Researcher: How does a nanobody grip a helical surface where small hydrophobic side chains lie among arginines and glutamates? It has to cover the greasy ones while accommodating the charges. The target is tubulin-specific chaperone A from Rhabditomorpha.

Target sequence: MDPAALKQVKIQTSVVKRIMKEHACYTKEVEKELQKIEKMKSEARNEDDEYAIKKAEQVLQETRLMISDTARRCVRATEELRKLIKDCSLEECQELTEAKAQVEAASAALSS

Starting nanobody: EVQLVESGGGLVQAGGSLRLSCVASGITVEDYIMAWYRQPPGNERDWVATIYREMTVYADSVKGRFTVSRDNAKNTLYLQMNSLEPEDTATYYCWDEDNKIWGQGTLVTVSS

Predicted starting complex, target first:
């Protein structure tokens, strides 16, 4: 068992978990922002209301950028973890089992 | 040098299907984070899907309807679009995230 390889696998597993959580959070935020904007549009009566809608749409676009950014980071981090699993020559251990499960969880969660 | 050329756009009825292609030169698409974006008329570009190695990830608005894939022998990305809606009307772009290269785009128009 190579201690350095084991540490790398543990760290990268945690990185993937963190990025997936961030991606999920931004995805939920977009849903809330869309609902807010739809309500604002149904109630709009004047130029001040239209300006507020434009500002809310800018915020939505920023959140969408974070969704695509975390998607990019997640695919990279997950493939790095897959490569570490393949290349490390570690014997079966809990850390390797968790890393493999994390790769599968990321793949299933993002493609569905 | 690096060039991405999209094709396959056109006019399609709501509920129909269309497959877009992105032929790359100057890179091996399997080695880079690649994505599809779309720009609806009068709007900003929105992220659609990302592919890297074994990983795919989709924007919520297209999950279950769109599938991104890659043919490594042809150095080509595909976007299969099913159950198309008028809201899917946009110019679709291939994007190389790592090299920051856009394709020229292909127009998809979905009529009701």
């Amino acid at each position: 068992m190579d201690p350095a390889a084991l540490k790398q696998v543990k760290i990268q597993t945690s990185v993937v978990k963190r990025i997936m959580k961030e991606h999920a959070c931004y995805t939920k935020e977009v849903e809330k922002e869309l609902q807010k904007i739809e309500k604002m549009k149904s109630e709009a009566r004047n130029e001040d209301d239209e300006y507020a809608i434009k500002k809310a749409e800018q915020v939505l676009q920023e959140t969408r950028l974070m969704i695509s950014d975390t998607a990019r980071r997640c695919v990279r981090a997950t493939e790095e973890l897959r490569k570490l699993i393949k290349d490390c020559s570690l014997e079966e251990c809990q850390e390797l089992t968790e890393a493999k499960a994390q790769v599968e969880a990321a793949s299933a969660a993002l493609s569905s | 040098e690096v060039q991405l050329v999209e094709s396959g756009g056109g006019l399609v009825q709501a509920g129909g299907s269309l497959r877009l292609s992105c032929v790359a030169s100057g890179i091996t698409v399997e080695d880079y984070i690649m994505a599809w974006y779309r720009q609806p008329p009068g709007n900003e570009r929105d992220w659609v899907a990302t592919i890297y190695r074994e990983m795919t990830v989709y924007a919520d608005s297209v999950k279950g309807r769109f599938t991104v894939s890659r043919d490594n022998a042809k150095n080509t990305l595909y976007l299969q679009m099913n159950s198309l809606e008028p809201e899917d009307t946009a110019t679709y772009y291939c994007w190389d995230e790592d090299n920051k290269i856009w394709g020229q785009g292909t127009l998809v128009t979905v009529s009701s």

Modeller: All structures and binding outcomes here are predicted, not measured. Numbering runs sequentially along each chain, without an antibody scheme. Initially, the binder's CDR2 loop covers target Val75 and its neighbours, CDR3 pairs with target Arg72 and Arg76, and framework Trp47 rests on target Ile67, Ser68 and Ala71.

Researcher: In CDR2, Arg53 lies against target Glu79, and Val57 against target Ala71, Val75 and Leu110. Do Arg53Tyr and Val57Thr make the predicted binding less effective?

Modeller: Yes, far less. The mutant has no reliable placement on the target. Threonine may put a hydroxyl in a greasy spot, or the lost positive charge may matter. The starting design stays.

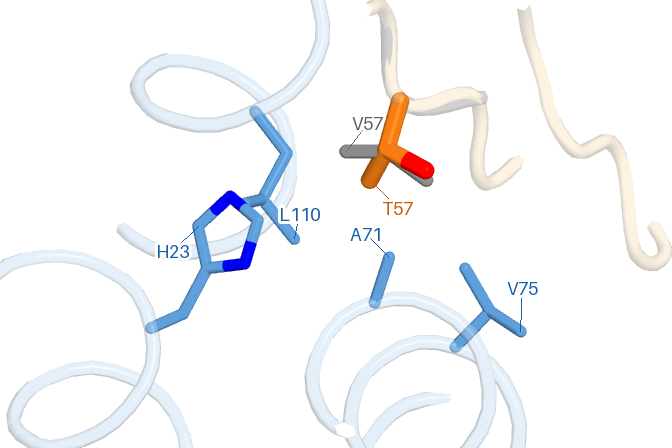
Val57Thr overlaid on the earlier pose near target Ala71, Val75 and Leu110, with the old side chain gray, the new orange and target residues blue. In every panel, a dashed line is a polar contact in that particular model; the description keeps to bonds found in a majority of the models.

Researcher: Asp98 in CDR3 forms a salt bridge with target Arg76. How does Asp98Glu affect recognition?

Modeller: Predicted recognition improves. Glu98 makes the same bridge, and its extra methylene probably lets it reach the arginine more comfortably. This becomes the best design so far.

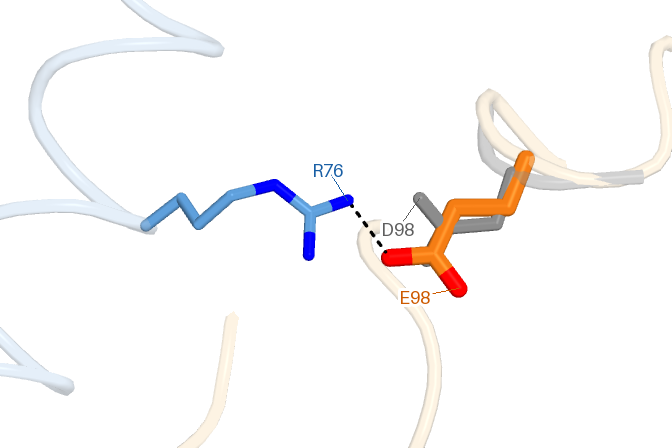
Asp98Glu beside target Arg76.

Researcher: Binder Glu54 touches target Arg82 and has a backbone hydrogen bond to target Glu79, while binder Glu97 pairs with target Arg72. Is Glu54Gln with Glu97Tyr a neutral change?

Modeller: No, it is predicted to be very detrimental. The binder sits differently, with Tyr97 against target Leu34 and Leu60 and hydrogen-bonded to Glu38, and Gln54 grazing target Ser112. Removing two acids plausibly spoils the match to this arginine-rich helix.

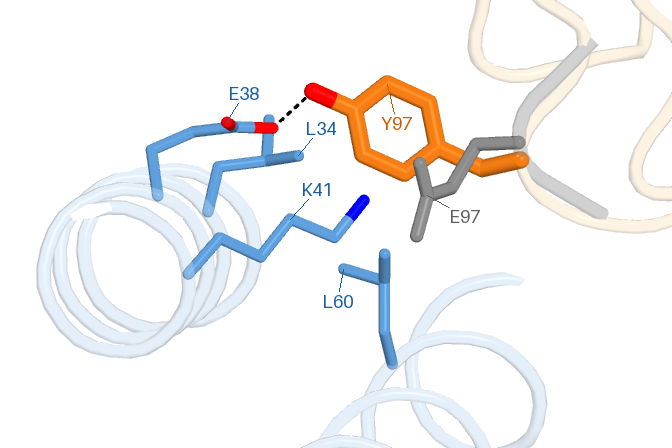
Glu97Tyr near target Leu34, Glu38 and Leu60, with the old binder overlaid on the new pose.

Researcher: In CDR2, Thr56 only brushes target Leu110 and Ser111, and Tyr58 rests on that serine. Do Thr56Lys and Tyr58Leu weaken the modelled binding?

Modeller: No, it is predicted to strengthen, and both are carried forward. Lys56 still makes little contact, but Leu58 gains a hydrogen bond between its backbone and that of target Leu110. Binder Asp60 also no longer sits near the like charge of target Glu31. Either could help, and neither mutation can be credited alone.

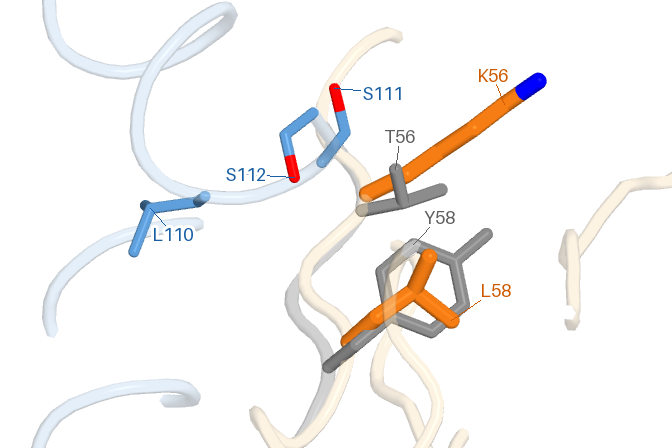
Tyr58Leu and Thr56Lys beside target Leu110, Ser111 and Ser112.

Researcher: Binder Arg53 still leans on target Glu79. What does Arg53Gly do to recognition?

Modeller: Recognition suffers in the prediction, so arginine stays. Glycine hardly reaches Glu79, and binder Ile33 loses its packing on target Arg72 and Val75. Gains elsewhere, including a salt bridge from binder Glu54 to target Arg82, apparently do not compensate. Glycine may also loosen the loop.

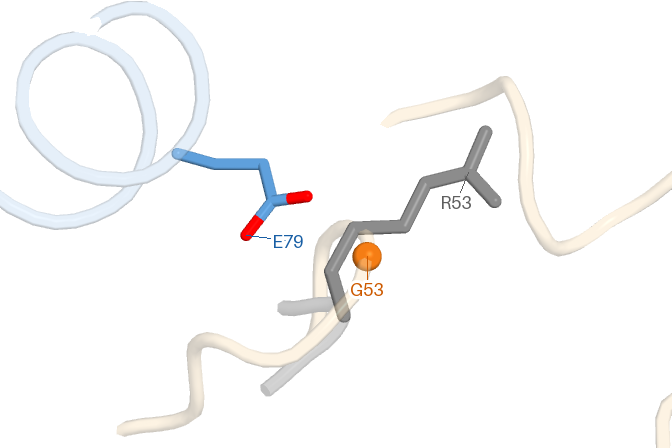
Arg53Gly beside target Glu79.

Researcher: Binder Met55 nestles among target Val75, Thr78, Glu79, Ala106 and Ser107, while binder Glu54 meets target Glu79 and Arg82. Are Glu54Trp and Met55Phe neutral together?

Modeller: No, predicted binding is far worse, with no convincing arrangement of the complex. Two rigid rings may be too bulky where flexible side chains fit.

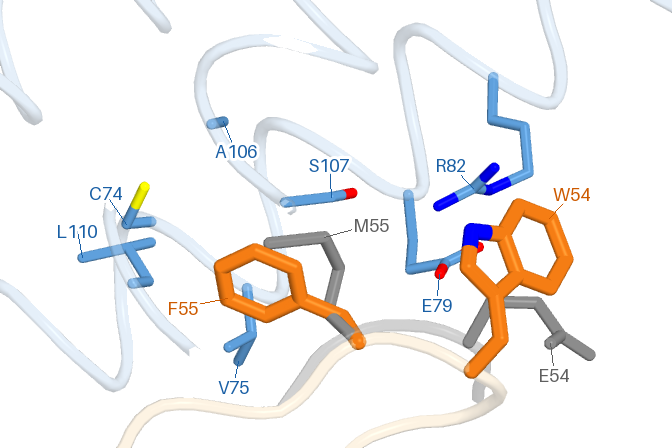
Met55Phe and Glu54Trp overlaid on the earlier pose near target Val75, Glu79, Arg82 and Ala106.

Researcher: Binder Tyr52 covers target Val75, Arg76 and Glu79, and binder Val57 touches target Ala71 and Leu110. Do Tyr52Phe and Val57Leu render the modelled binder less effective?

Modeller: Yes, much less, and no dependable pose emerges. Although both look conservative, the tyrosine hydroxyl may matter, or leucine may crowd a space suited to valine.

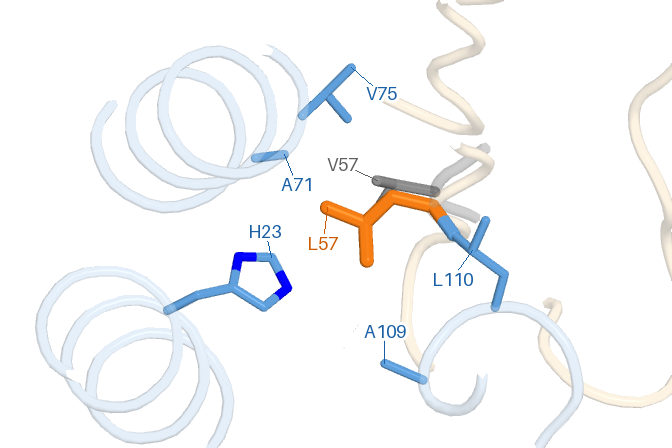
Val57Leu among target His23, Ala71, Val75 and Leu110.

Researcher: Tyr32 in CDR1 has no lasting target contact, and binder Glu98 bridges to target Arg76. Can you help me understand how Tyr32Asn with Glu98Asn affects recognition?

Modeller: Recognition is predicted to improve, making this the best design so far. The pose shifts, and Asn98 hydrogen-bonds to target Glu79 while Asn32 still has no steady partner. Binder Tyr37 gains a hydrogen bond to target Arg72, and binder Trp47 trades target Ile67 and Ala71 for that arginine. Binder Ile33 trades it for target Glu79. The new seating may explain the gain, but the two mutations cannot be separated.

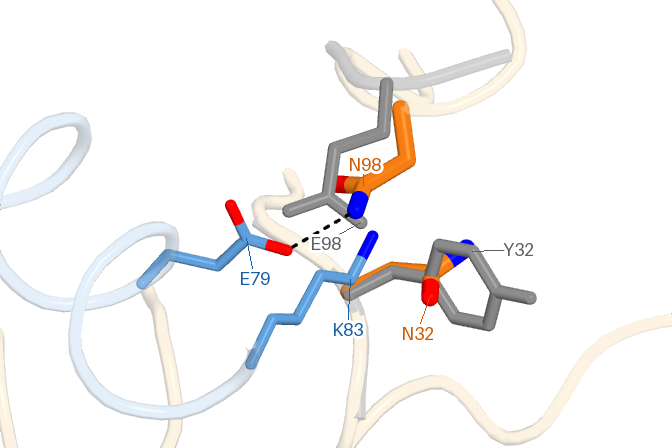
Glu98Asn and Tyr32Asn with target Glu79 and Lys83, the old binder overlaid on the new pose.

Researcher: Binder Glu54 now only skims target Ser107, Leu110 and Ser111. Is Glu54Tyr neutral?

Modeller: No, it is strongly detrimental in the prediction. The binder adopts another pose, with Tyr54 against target Gln58 and a backbone hydrogen bond to target Glu62. The glutamate's sparse contacts do not explain so large a loss, though its charge or the ring's bulk might.

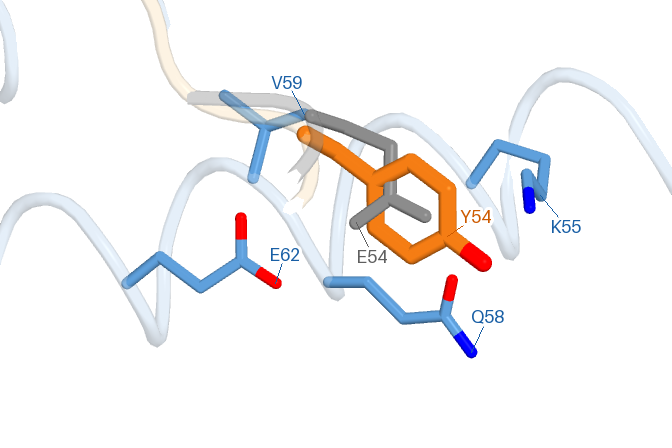
Glu54Tyr near target Gln58 and Glu62, with the old binder overlaid on the new pose.

Researcher: Binder Tyr52 sits on target Val75 and Glu79, and binder Lys56 now bonds backbone to backbone with target Leu110. Do Tyr52Glu and Lys56Tyr reduce the expected binding?

Modeller: Yes, greatly, leaving no credible docking. A likely cause is an acid replacing the ring over a valine and beside another acid, though Lys56Tyr may contribute.

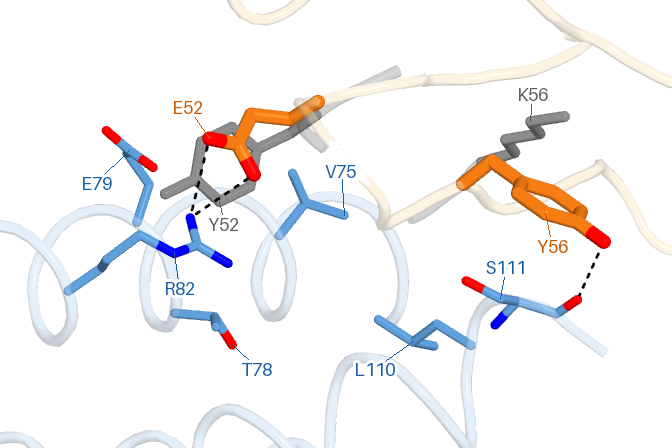
Tyr52Glu and Lys56Tyr near target Val75, Glu79 and Leu110.

Researcher: Binder Arg53 now lies against target Arg82 despite their like charges, and binder Asn98 bonds to target Glu79. How does recognition respond to Arg53Gly with Asn98Asp?

Modeller: Predicted recognition suffers badly, and the binder's position is unresolved. Aspartate pairs with target Arg76 in the starting design, but after the shift it would probably face Glu79 and be repelled. Glycine is also unfavorable by itself in the earlier pose.

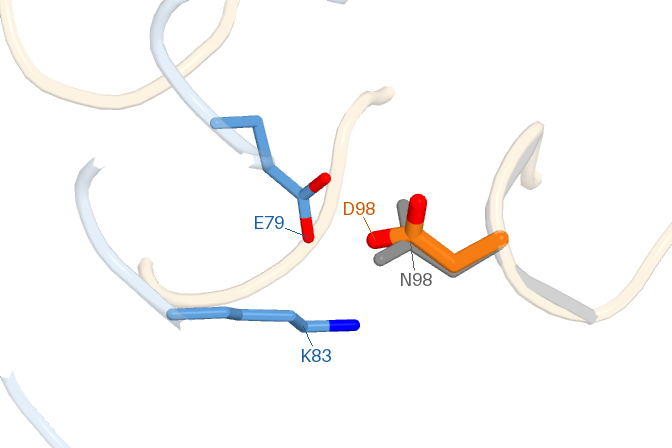
Asn98Asp overlaid on the earlier pose near target Glu79 and Lys83.

Researcher: In CDR2, Thr50 just grazes target Arg72 and Val75, while Met55 lies among target Cys74, Val75, Thr78, Ala106, Ser107 and Leu110. Is Thr50Met with Met55Asn neutral?

Modeller: No, it is predicted to be detrimental. The pose shifts, with Met50 against target Ala71, Arg72 and Val75, and Asn55 hydrogen-bonded to target Glu79 and Arg82. However, position 55 no longer spans both helices, and binder Tyr37 loses its bond to Arg72. The new polar bonds seem a poor exchange for methionine's hydrophobic fit.

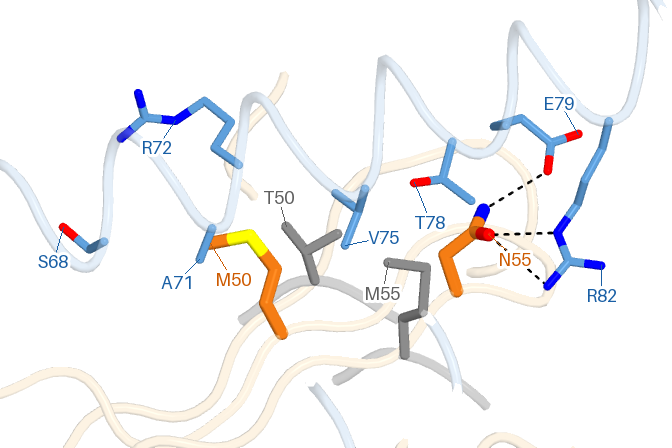
Met55Asn and Thr50Met near target Arg72, Val75, Glu79 and Arg82.

Researcher: Given binder Thr50's light contact with target Arg72 and Val75, does Thr50Arg make the modelled binder less effective?

Modeller: Yes, far less, with no trustworthy pose. A long cation would probably be cramped here and repelled by target Arg72 and Arg76.

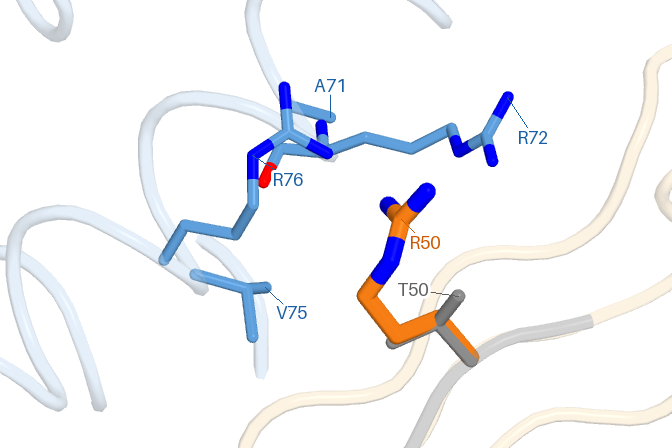
Thr50Arg overlaid on the earlier pose near target Arg72, Val75 and Arg76.

Researcher: Glu97 in CDR3 rests against target Arg76. What is the effect of Glu97Phe on recognition?

Modeller: Computed recognition falls sharply, and the mutant finds no clear seat. Even without a salt bridge, the acid may offset the target's positive charge, which a phenyl ring cannot do. That also fits the earlier mutant carrying tyrosine here.

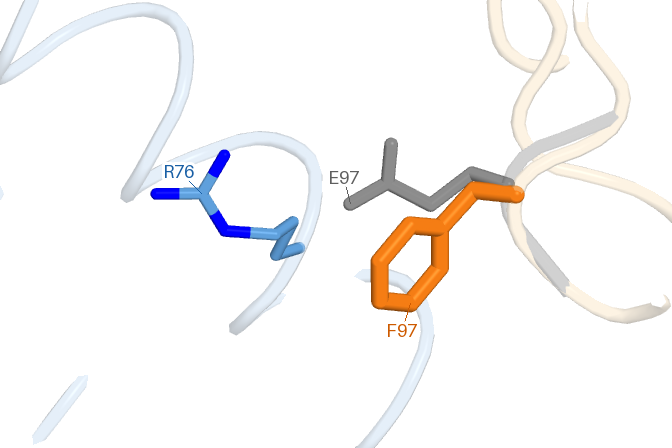
Glu97Phe overlaid on the earlier pose beside target Arg76.

Researcher: Binder Tyr52 contacts target Val75 and Glu79, and binder Glu54 brushes target Ser107, Leu110 and Ser111. Is Tyr52Leu with Glu54Asp neutral?

Modeller: No, predicted binding is much poorer. Leu52 keeps the same partners, and Asp54 gains a backbone hydrogen bond to target Ser111. Yet binder Met55 loses target Cys74 and Ala106, and binder Asn98 loses its bond to Glu79, so the damage may be indirect.

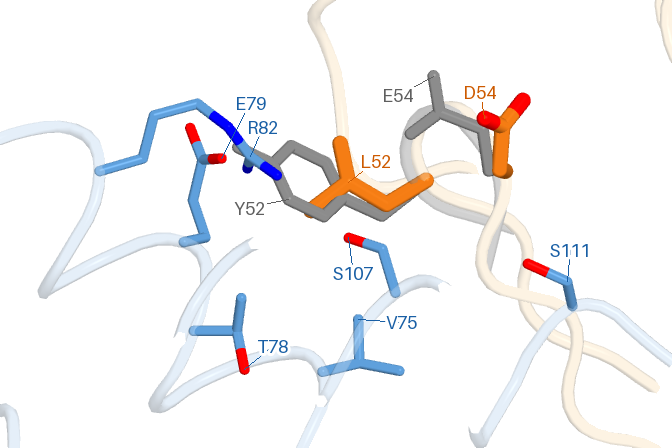
Tyr52Leu and Glu54Asp near target Val75, Glu79 and Ser111.

Researcher: In CDR1, Asp31 scarcely reaches target Glu79, while Ile33 presses on target Val75, Arg76 and Glu79. Do Asp31Ser and Ile33Ser weaken the predicted binding?

Modeller: Yes, severely, and no well-defined complex results. Serine is probably too small and polar to replace isoleucine over Val75, although that mutation is not isolated.

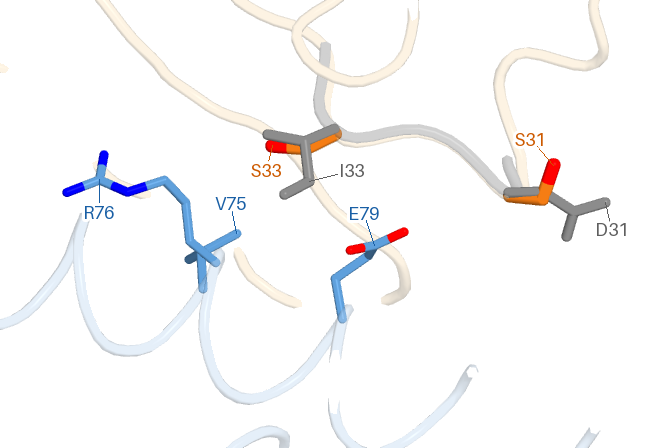
Ile33Ser and Asp31Ser overlaid on the earlier pose near target Val75, Arg76 and Glu79.

Researcher: With binder Arg53 against target Arg82 and binder Asn98 bonded to target Glu79, how do Arg53Tyr and Asn98Asp affect recognition?

Modeller: Modelled recognition suffers greatly, and the placement is uncertain. Repulsion between Asp98 and Glu79 is again plausible, but both mutants that introduce this aspartate also lose Arg53, so the cause stays open.

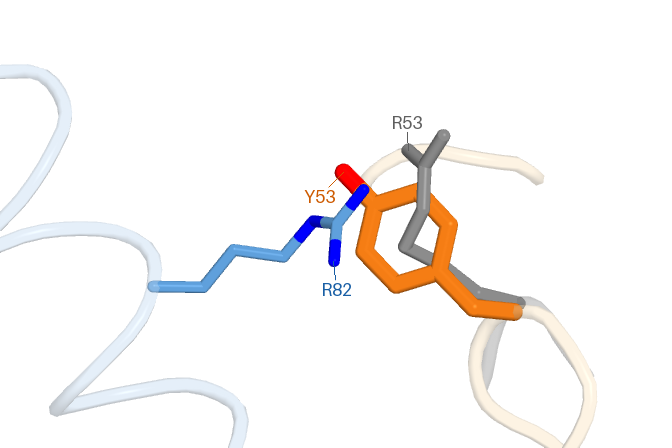
Arg53Tyr overlaid on the earlier pose beside target Arg82.

Researcher: Which design comes out best overall?

Modeller: The one carrying Tyr32Asn, Thr56Lys, Tyr58Leu and Asp98Asn, the last reached by way of glutamate. It is predicted to bind far better than the start, with a confidently modelled interface.

Final sequence: EVQLVESGGGLVQAGGSLRLSCVASGITVEDNIMAWYRQPPGNERDWVATIYREMKVLADSVKGRFTVSRDNAKNTLYLQMNSLEPEDTATYYCWDENNKIWGQGTLVTVSS

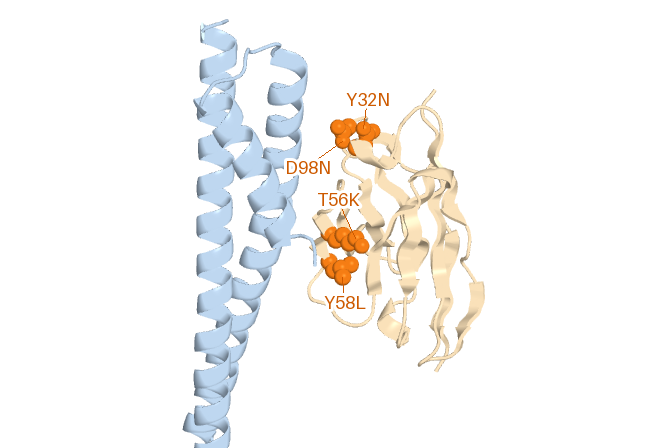
The final complex, with the target pale blue, the binder pale orange and side chains that differ from the start as orange spheres.

Researcher: What does this target want from a binder?

Modeller: The predictions favor hydrophobic cover around target Val75, supplied by binder Ile33, Tyr52 and a flexible Met55 that reaches across to target Ala106 and Leu110. Beside them, the binder's compact Val57 sits on target Ala71.

Around that core, they favor binder Tyr37 and Trp47 at target Arg72, an acid at binder position 97 beside target Arg76, a neutral amide at position 98 facing target Glu79, and a CDR2 backbone bond to target Leu110. The gains come from mutations at the edges that leave the core residues in place.

They also favor keeping binder Arg53 and Glu54, whose contacts understate their apparent value. They disfavor arginine at binder position 50, aromatic rings at 54 or 97 and, on the weaker evidence of paired mutations, an acid at 98 in the final pose or replacements for Ile33, Tyr52, Met55 and Val57, even conservative ones.